Designing a nanobody against a Nudix hydrolase domain

The target is a Nudix hydrolase domain-containing protein from Actinomycetota.

Target sequence: MTLPRISVSVKAAILHDDQVLLLSYDDHSGFHYNLPGGKAQEGENLRAAVHRKVAQETGLAVAADRLLLVTEYVPAAWNNEFGTVHKTQFTFLARPLGNTTTPRFQDPPDPIQVGFEWTPVDRLTEVYLLPRIGEPLVAALHGRLRDPFIDRW

Starting nanobody, numbered sequentially along the chain: QVQLVETGGGLVQAGGSLRLSCAASGNISSFYYMGWYRQAPGKQRELVAAISSIDRAVYADSVQGRFTISRDNAKNAVYLQMNSLTPEDTAVYFCNANKYYPGGDDDEEEYWGQGTQVTVSS

This is the structural model for those sequences.
């Protein structure tokens, strides 16, 4: 019996001037936001993965800070609505290291990404952020999240 | 299980055109995007063009204005029209399909073809 593989990914809540950087997407499922990030590689620690993925997706240099929350996606529980890969996603607070906060698209750009937005923290619950972590993310950013394990997507 | 098969490669003189086709064994309407990558000898594989499920296309700077990607869901196919070819376009071209899900990560379900050789002579 082969044990199932669980993917590990990281996300960055990049905080600047009380705003968080979101990536915007428009595809057949409609307009939505996501945080920058992606899969960690074997042999790579999670904070290094944050630095690498943020640089790839936004061109920004960031320092990963404290862990804010952990999200789990179990495909069967969602009828594979958000994919067939069981995953655990670690969302870190991050801050810009460089002298710019202007993100840039990858070269070539992701064809489903339409932009970037610096979104005020108190508006994170008002936008269509996937996974649906706006409320726990705001609570975590203010140091008020009681249970950082989010088992919904 | 999805298999991708590229056709249309070959030898062409500089300034000429080729049209690559990628046939899929499965229903391509479930892919968020499909694309063409290329790899020249001694170089890393690079994305040439990609097209999303809503027909938004992106291109590498080196091919912008010369190449056109398109998809035909009824035929389960993706095409790359390559015009004004130069010897620098010589490479193996690979078809790629990606089942990107909203709120997910890049390359969660990724499929590749075996590649087709394009050679542009001067």
């Amino acid at each position: 019996m082969t044990l199932p593989r669980i993917s590990v990914s990281v996300k960055a809540a990049i905080l600047h001037d009380d705003q968080v950087l979101l990536l915007s997407y428009d595809d057949h499922s409609g307009f939505h936001y996501n945080l920058p990030g992606g899969k960690a590689q074997e042999g790579e620690n999670l904070r290094a993965a944050v630095h690498r993925k943020v640089a790839q997706e936004t061109g920004l240099a960031v320092a990963a800070d404290r862990l804010l929350l952990v999200t789990e996606y179990v495909p069967a529980a969602w009828n594979n609505e958000f994919g067939t890969v069981h995953k655990t996603q670690f969302t870190f607070l991050a801050r810009p290291l460089g002298n710019t906060t202007t993100p840039r698209f990858q070269d070539p750009p992701d064809p489903i990404q339409v932009g970037f937005e610096w979104t005020p923290v108190d508006r994170l619950t008002e936008v269509y952020l996937l996974p649906r972590i706006g409320e726990p993310l705001v609570a975590a950013l203010h140091g008020r999240l009681r249970d950082p394990f989010i088992d919904r997507w | 299980q999805v298999q991708l098969v590229e056709t249309g490669g070959g030898l062409v003189q500089a300034g000429g055109s080729l049209r690559l086709s990628c046939a899929a064994s499965g229903n391509i309407s479930s892919f968020y995007y499909m694309g063409w990558y290329r790899q020249a000898p001694g170089k890393q594989r690079e994305l040439v063009a990609a097209i999303s499920s809503i027909d938004r296309a992106v291109y590498a700077d080196s091919v912008q204005g010369r190449f056109t990607i398109s998809r035909d869901n009824a035929k389960n196919a993706v095409y790359l029209q390559m015009n004004s070819l130069t010897p620098e376009d010589t490479a193996v071209y690979f078809c790629n399909a990606n089942k990107y899900y909203p709120g997910g990560d890049d390359d969660e379900e990724e499929y590749w073809g075996q590649g087709t050789q394009v050679t542009v002579s001067s």

The structures and binding effects described here all come from prediction, not measurement.

Trial 1 makes three replacements in the nanobody: Ser30→Ile in CDR1, Ser53→Asp in CDR2 and Gly104→Phe in CDR3. Predicted affinity is higher, and all three are kept. Gly104 offers only a backbone hydrogen bond to target Asn34, whereas phenylalanine settles among target Thr71, Tyr73, Phe82, Lys87, Gln89, Pro131 and Trp153. Asp53 retains serine's hydrogen bonding to target His28 and also reaches that residue's backbone and neighboring Asp27. Ile30 has no steady partner. Burying a ring in an aromatic-rich pocket is the likeliest benefit, though this trial cannot separate the three.

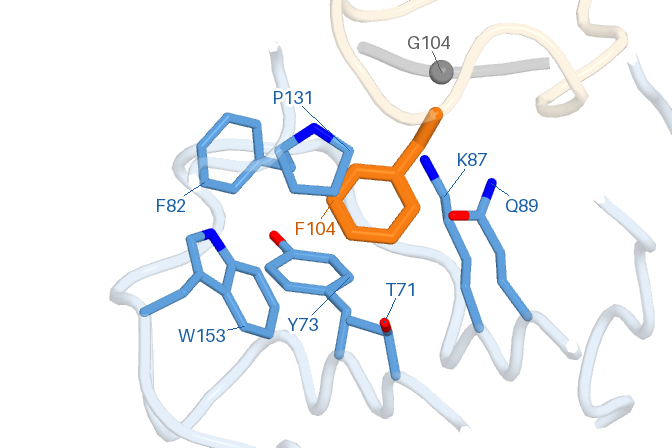
Gly104→Phe, with the old residue in gray, the new in orange and target residues, including Tyr73, Phe82 and Trp153, in blue. In every panel, a dashed line is a polar contact in that particular model; the text goes by what most predictions agree on, which may be fewer bonds.

Trial 2 combines Arg56→Ala in CDR2 with Tyr101→His in CDR3. It comes out far behind the best design so far in the prediction and is dropped. Arg56 hydrogen bonds to the backbone of target Pro111 and Gln113 and rests against Val114, while alanine only grazes Pro111. Histidine loses tyrosine's packing against target Phe82 and Gly83. Giving up two separate footholds probably explains the decline.

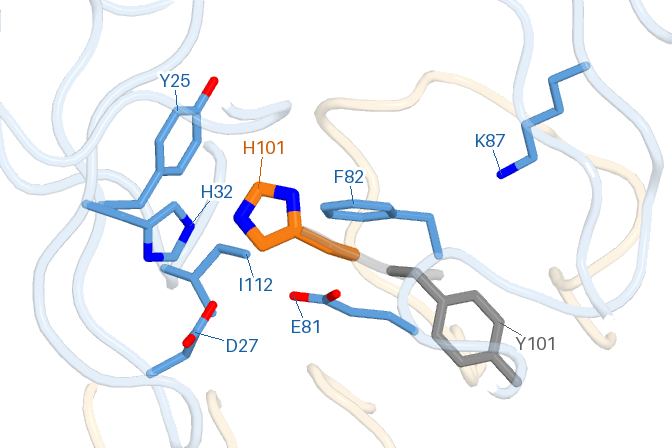
Tyr101→His, with target residues including Glu81, Phe82 and Lys87.

Trial 3 tries Tyr100→Ser, Tyr101→Ser and Asp106→Ala in CDR3. The result is inferior by the score and is not kept. Ser100 no longer reaches target Ile112, and Ala106 gives up aspartate's hydrogen bond to target Ser9 and its contact with Lys39. Ser101 still touches target Phe82 and bonds to its backbone, but loses Gly83. The smaller side chains seem to surrender more than new contacts recover.

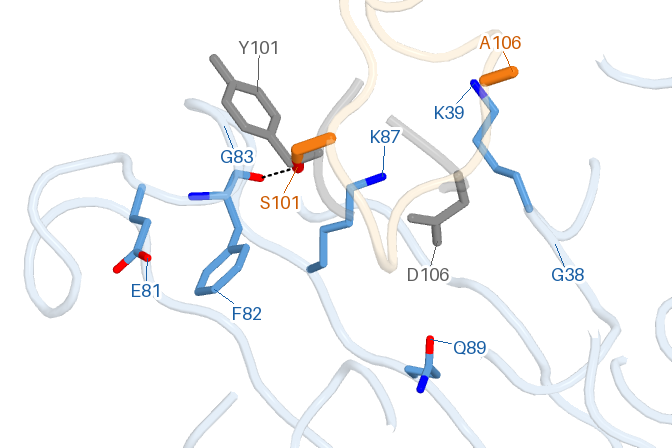
Tyr101→Ser and Asp106→Ala, with target residues including Lys39, Phe82 and Gly83.

Trial 4 makes one CDR3 replacement, Glu108→Tyr. Predicted affinity is lower, so glutamate stays. Glu108 has no steady contact, and tyrosine adds a hydrogen bond to target Asp110. Elsewhere, binder Asp107 gains a salt bridge to target Lys39, while binder Asp53 loses its bond to the backbone of target His28. These mixed changes do not clearly explain the result.

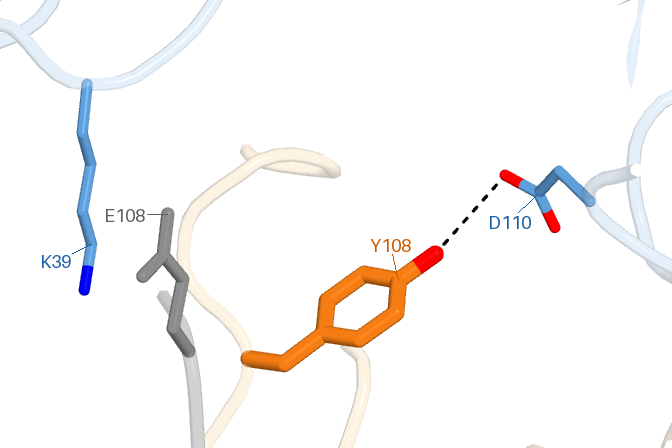
Glu108→Tyr, with target Lys39 and Asp110.

Trial 5 brings together Asp53→Ser, Tyr100→Phe and Glu108→Ser. It comes out behind in the prediction and is set aside. Phe100 lies against target Ile112 as tyrosine does, and position 108 is unengaged either way. Ser53 keeps the bond to the backbone of target His28, but loses the side-chain bond and the contact with Asp27. A looser hold on that loop may contribute.

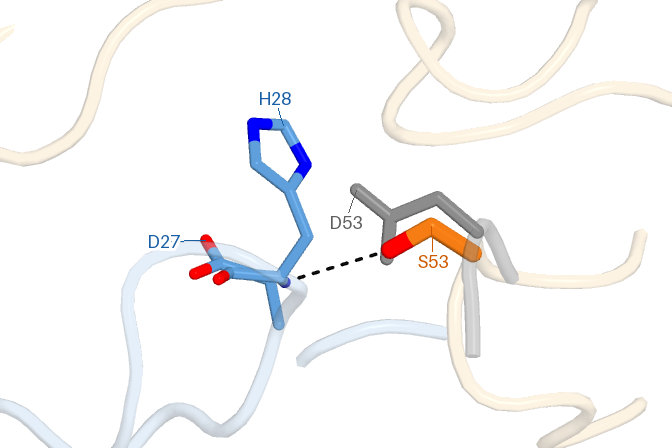
Asp53→Ser, with target Asp27 and His28.

Trial 6 tests Ser29→Phe in the binder's CDR1. It is superior by the score and becomes the best design so far. Neither side chain makes lasting contact with the target, but the neighbors change: binder Ile30 now meets target His28, and binder Phe31 meets target Ser29. Binder Gly103 also gains a backbone hydrogen bond to target Asn34. The benefit appears indirect, perhaps because the bulky ring favors a loop shape that brings its neighbors to the surface.

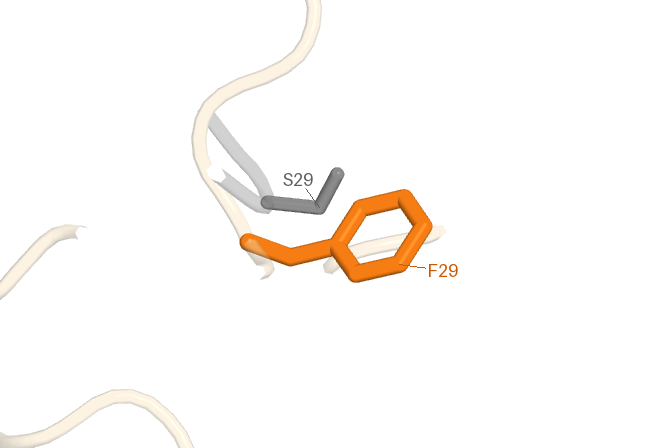
Ser29→Phe in the binder, with no target residue near enough to be drawn.

Trial 7 pairs Ile51→Leu in CDR2 with Pro102→Leu in CDR3. Predicted affinity is lower, and both are discarded. Position 51 only brushes target Pro111 in either form. Leu102 keeps proline's contact with target Ser29 and adds His32 and Leu130. However, the new contacts of binder Ile30 and Phe31 disappear, binder Arg56 leaves target Val114, and binder Asp53 sits near the like charge of target Asp27. Proline's rigidity may help organize the loops, although either replacement could be responsible.

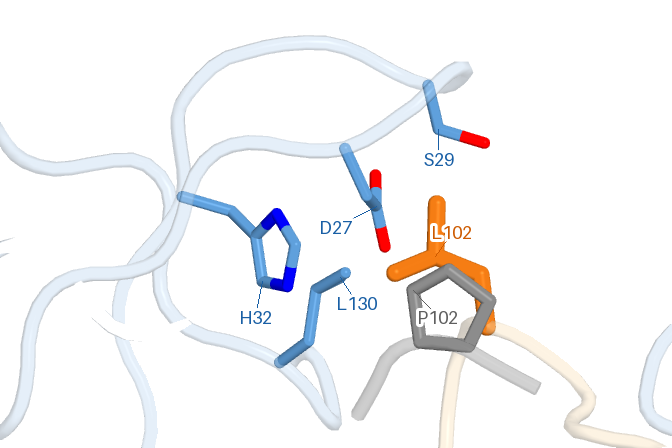
Pro102→Leu, with target Asp27, Ser29, His32 and Leu130.

Trial 8 combines Tyr33→Val in CDR1 with Glu108→Tyr. The pair comes out ahead in the prediction, and both are carried forward. Valine preserves the packing against target Pro111, while Tyr108 loses the contact that glutamate makes here with target Val85 and finds no steady substitute. Binder Phe31 and Asp53 gain contact with target Asp27, binder Asp106 takes over from Asp105 in bonding to target Ser9, and binder Asp61 no longer sits near the like charge of target Asp107. Since Glu108→Tyr alone was unfavorable earlier, the smaller valine may be letting the interface settle, but it is not tested separately.

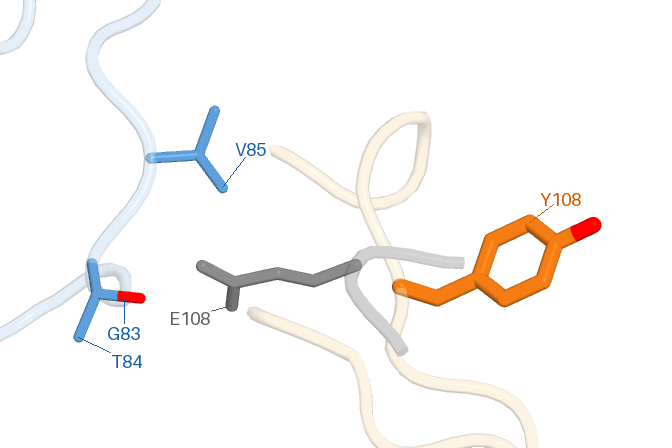
Glu108→Tyr, with target Gly83, Thr84 and Val85.

Trial 9 introduces Ile54→Thr in CDR2. It is inferior by the score, so isoleucine remains. Ile54 spans target Asp26 and Asp27, whereas the smaller, polar threonine reaches only Asp27. Binder Phe31 and Asp53 also lose touch with target Asp27, and binder Arg56 trades its bond to the target backbone at Gln113 for one at Asp26. Isoleucine's bulk seems to support packing along this whole stretch.

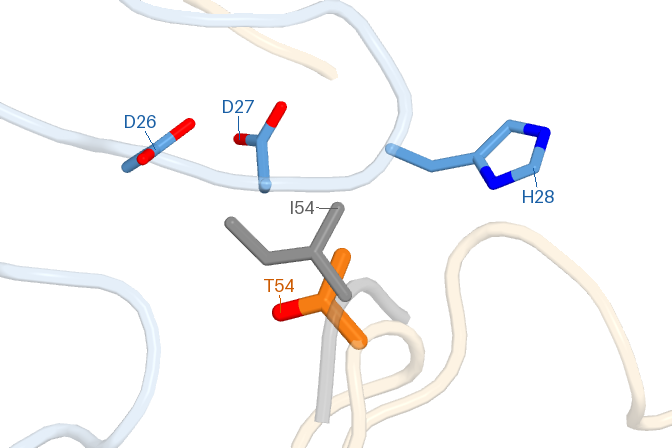
Ile54→Thr, with target Asp26, Asp27 and His28.

Trial 10 tests Asp105→Pro in CDR3. Predicted affinity is about the same, and the replacement is not adopted. Proline removes a negative charge near target Asp110 and leans against target Tyr25, but binder Asp106 loses its hydrogen bond to target Ser9. The gains and the loss may roughly cancel.

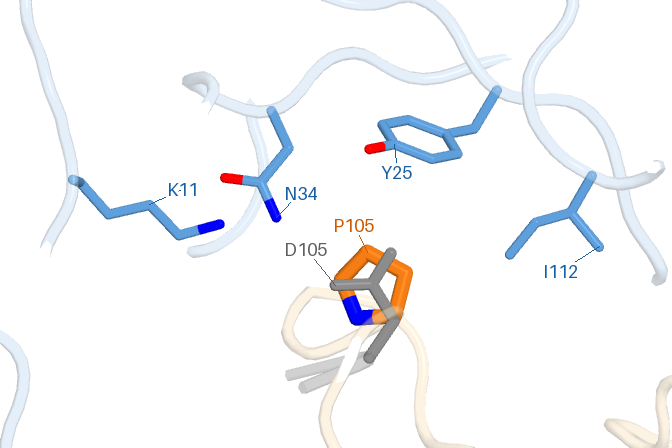
Asp105→Pro, with target Lys11, Tyr25, Asn34 and Ile112.

Trial 11 tries Ile54→Val. It comes out behind in the prediction and is dropped. Like threonine, valine touches target Asp27 but not Asp26, and binder Phe31 and Asp53 again lose Asp27. Valine is nonpolar and close to threonine in shape, so the shared problem is probably shorter reach rather than polarity.

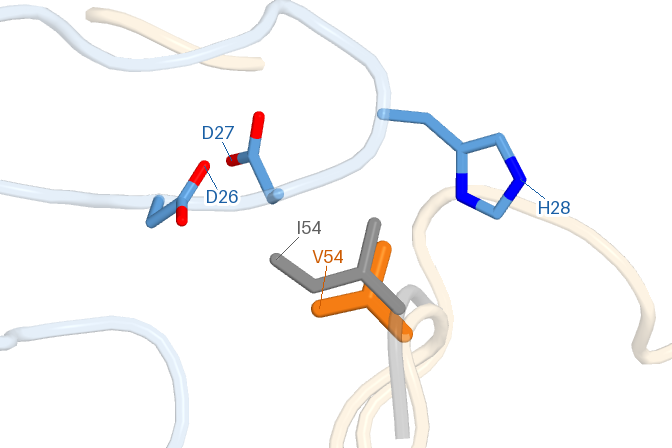
Ile54→Val, with target Asp26, Asp27 and His28.

Trial 12 makes Tyr101→Asn and Phe104→Leu in CDR3. The design is inferior by the score, and neither is kept. Asparagine maintains contact with target Phe82 and Gly83. Leucine retains target Lys87 and Trp153 but loses Tyr73, Phe82, Gln89 and Pro131, suggesting that it fills the pocket less well than a broad, flat ring. Hydrogen bonds from binder Asp106 and Asp107 to target Ser9 and Ser7 also disappear.

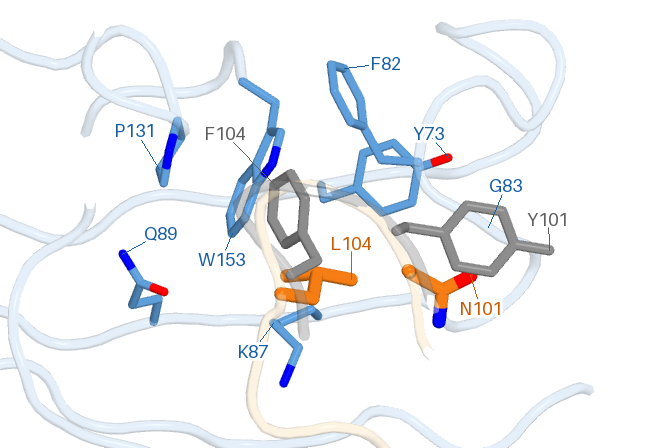
Phe104→Leu and Tyr101→Asn, with target residues including Tyr73, Phe82, Gly83 and Trp153.

Trial 13 applies Lys99→Ile, Tyr100→Arg and Asp105→Pro in CDR3. Predicted affinity is lower, leaving the best design so far unchanged. Position 99 has no steady partner before or after, and Pro105 again meets target Tyr25. Arg100 keeps target Ile112 and forms a salt bridge with Asp110, but loses tyrosine's hydrogen bond and packing with Asp27. Binder Ile30 and Phe31 lose contacts on the target's Asp27–His28 loop as binder Tyr32 moves in. The salt bridge apparently does not repay this rearrangement.

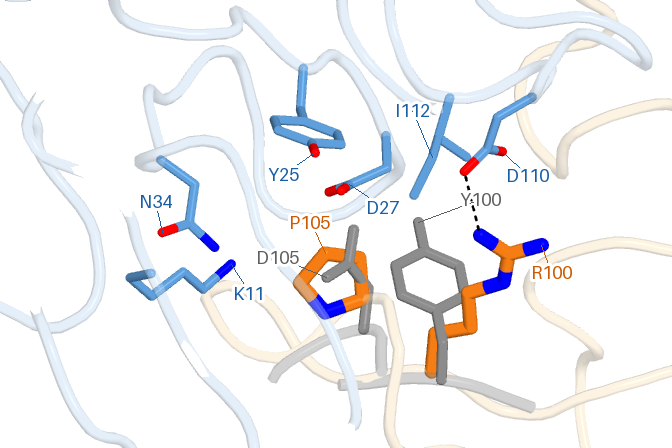
Tyr100→Arg and Asp105→Pro, with target residues including Tyr25, Asp27, Asp110 and Ile112.

Trial 14 pairs Arg56→Thr with Phe104→Trp. It comes out about level in the prediction and is not carried forward. Threonine loses arginine's bonds to the target backbone and only skims Pro111. Tryptophan keeps all of phenylalanine's pocket contacts and adds target Thr71, while binder Gly103 gains a backbone hydrogen bond to target Gln89. A fuller pocket may offset the loss of arginine, or both replacements may have little effect.

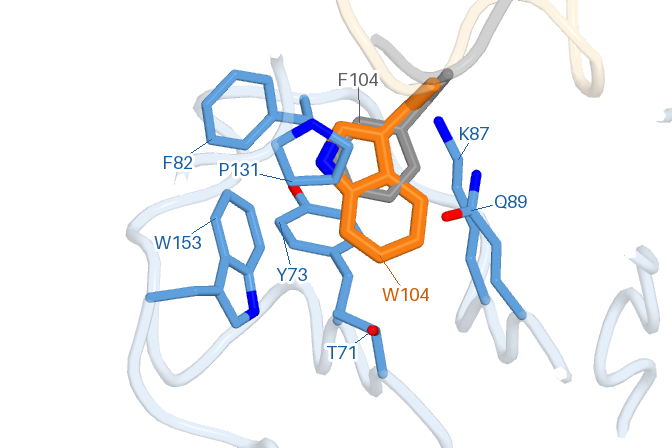
Phe104→Trp, with target residues including Thr71, Tyr73, Phe82 and Trp153.

Trial 15 combines Ile54→Thr, Arg56→Asn and Phe104→Pro. Predicted affinity is far lower, and all three are discarded. Proline leaves the aromatic pocket and makes only a glancing contact with target Asn34. Asn56 bonds to the backbone of target Pro111 but loses Gln113 and Val114, and Thr54 again misses target Asp26. The vacant pocket is a plausible major cost, compounded by the losses in CDR2.

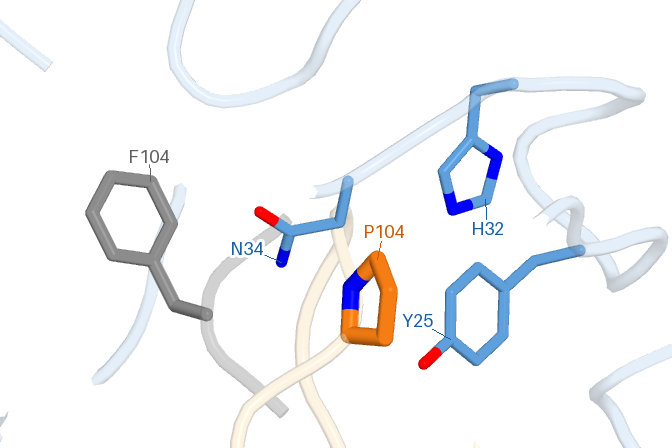
Phe104→Pro, with the old binder laid onto the new pose, beside target Tyr25, His32 and Asn34.

Trial 16 tests Gly103→Tyr in CDR3. It is roughly equal by the score, so glycine stays. Tyrosine exchanges a backbone hydrogen bond to target Asn34 for packing against Phe82, Leu130, Pro131 and Arg132. Binder Asp105 and Asp106 also gain salt bridges to target Lys11 and Lys87, respectively. The contacts do not explain why these additions bring no predicted benefit.

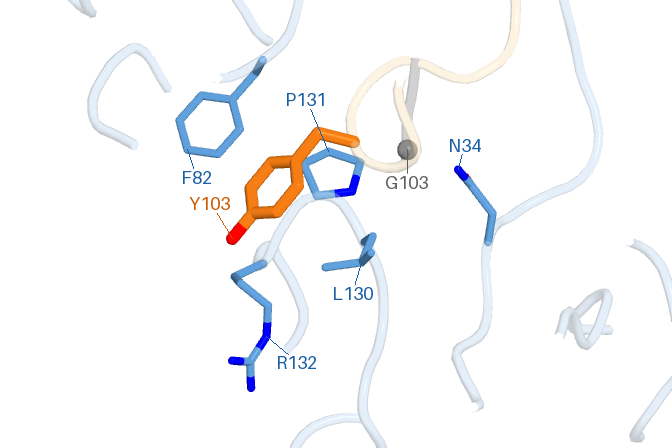
Gly103→Tyr, with target Asn34, Phe82, Leu130, Pro131 and Arg132.

The best design overall is the one from trial 8, carrying Ser29→Phe, Ser30→Ile, Tyr33→Val, Ser53→Asp, Gly104→Phe and Glu108→Tyr. It comes out far ahead of the starting nanobody in the prediction, and its interface is modeled with confidence.

Final sequence: QVQLVETGGGLVQAGGSLRLSCAASGNIFIFYVMGWYRQAPGKQRELVAAISDIDRAVYADSVQGRFTISRDNAKNAVYLQMNSLTPEDTAVYFCNANKYYPGFDDDYEEYWGQGTQVTVSS

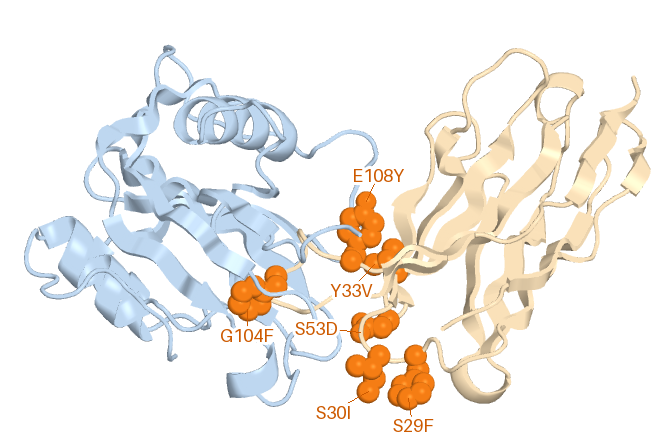
The final complex, with the target in pale blue, the binder in pale orange and side chains that differ from the start as orange spheres.

The predictions favor a large aromatic side chain at binder position 104, in the pocket lined by target Tyr73, Phe82, Lys87, Gln89, Pro131 and Trp153. Phenylalanine and tryptophan both fill it, while designs with leucine or proline fall behind, though each is tested alongside other replacements. Nearby, the favored design keeps Tyr100 against target Asp27 and Ile112, Tyr101 against target Phe82 and Gly83, and aspartates at 106 and 107 for polar contacts with target Ser7, Ser9 and Lys39.

Along target Asp26 to Ser29, the predictions favor the reach of isoleucine at binder position 54, accompanied by Ile30, Phe31 and a hydrogen-bonding Asp53, with Phe29 apparently helping indirectly. Around target Pro111, the favored design places compact side chains such as Val33, Ala50 and Val58, while Arg56 donates hydrogen bonds to the target backbone.

The predictions argue against shortening binder position 54, vacating the aromatic pocket, or stripping several anchoring side chains at once. They also discourage chasing extra contacts for their own sake: new packing at binder positions 103 and 105 brings no gain, and designs that add contacts at 100 or 102 while disturbing CDR1 come out behind.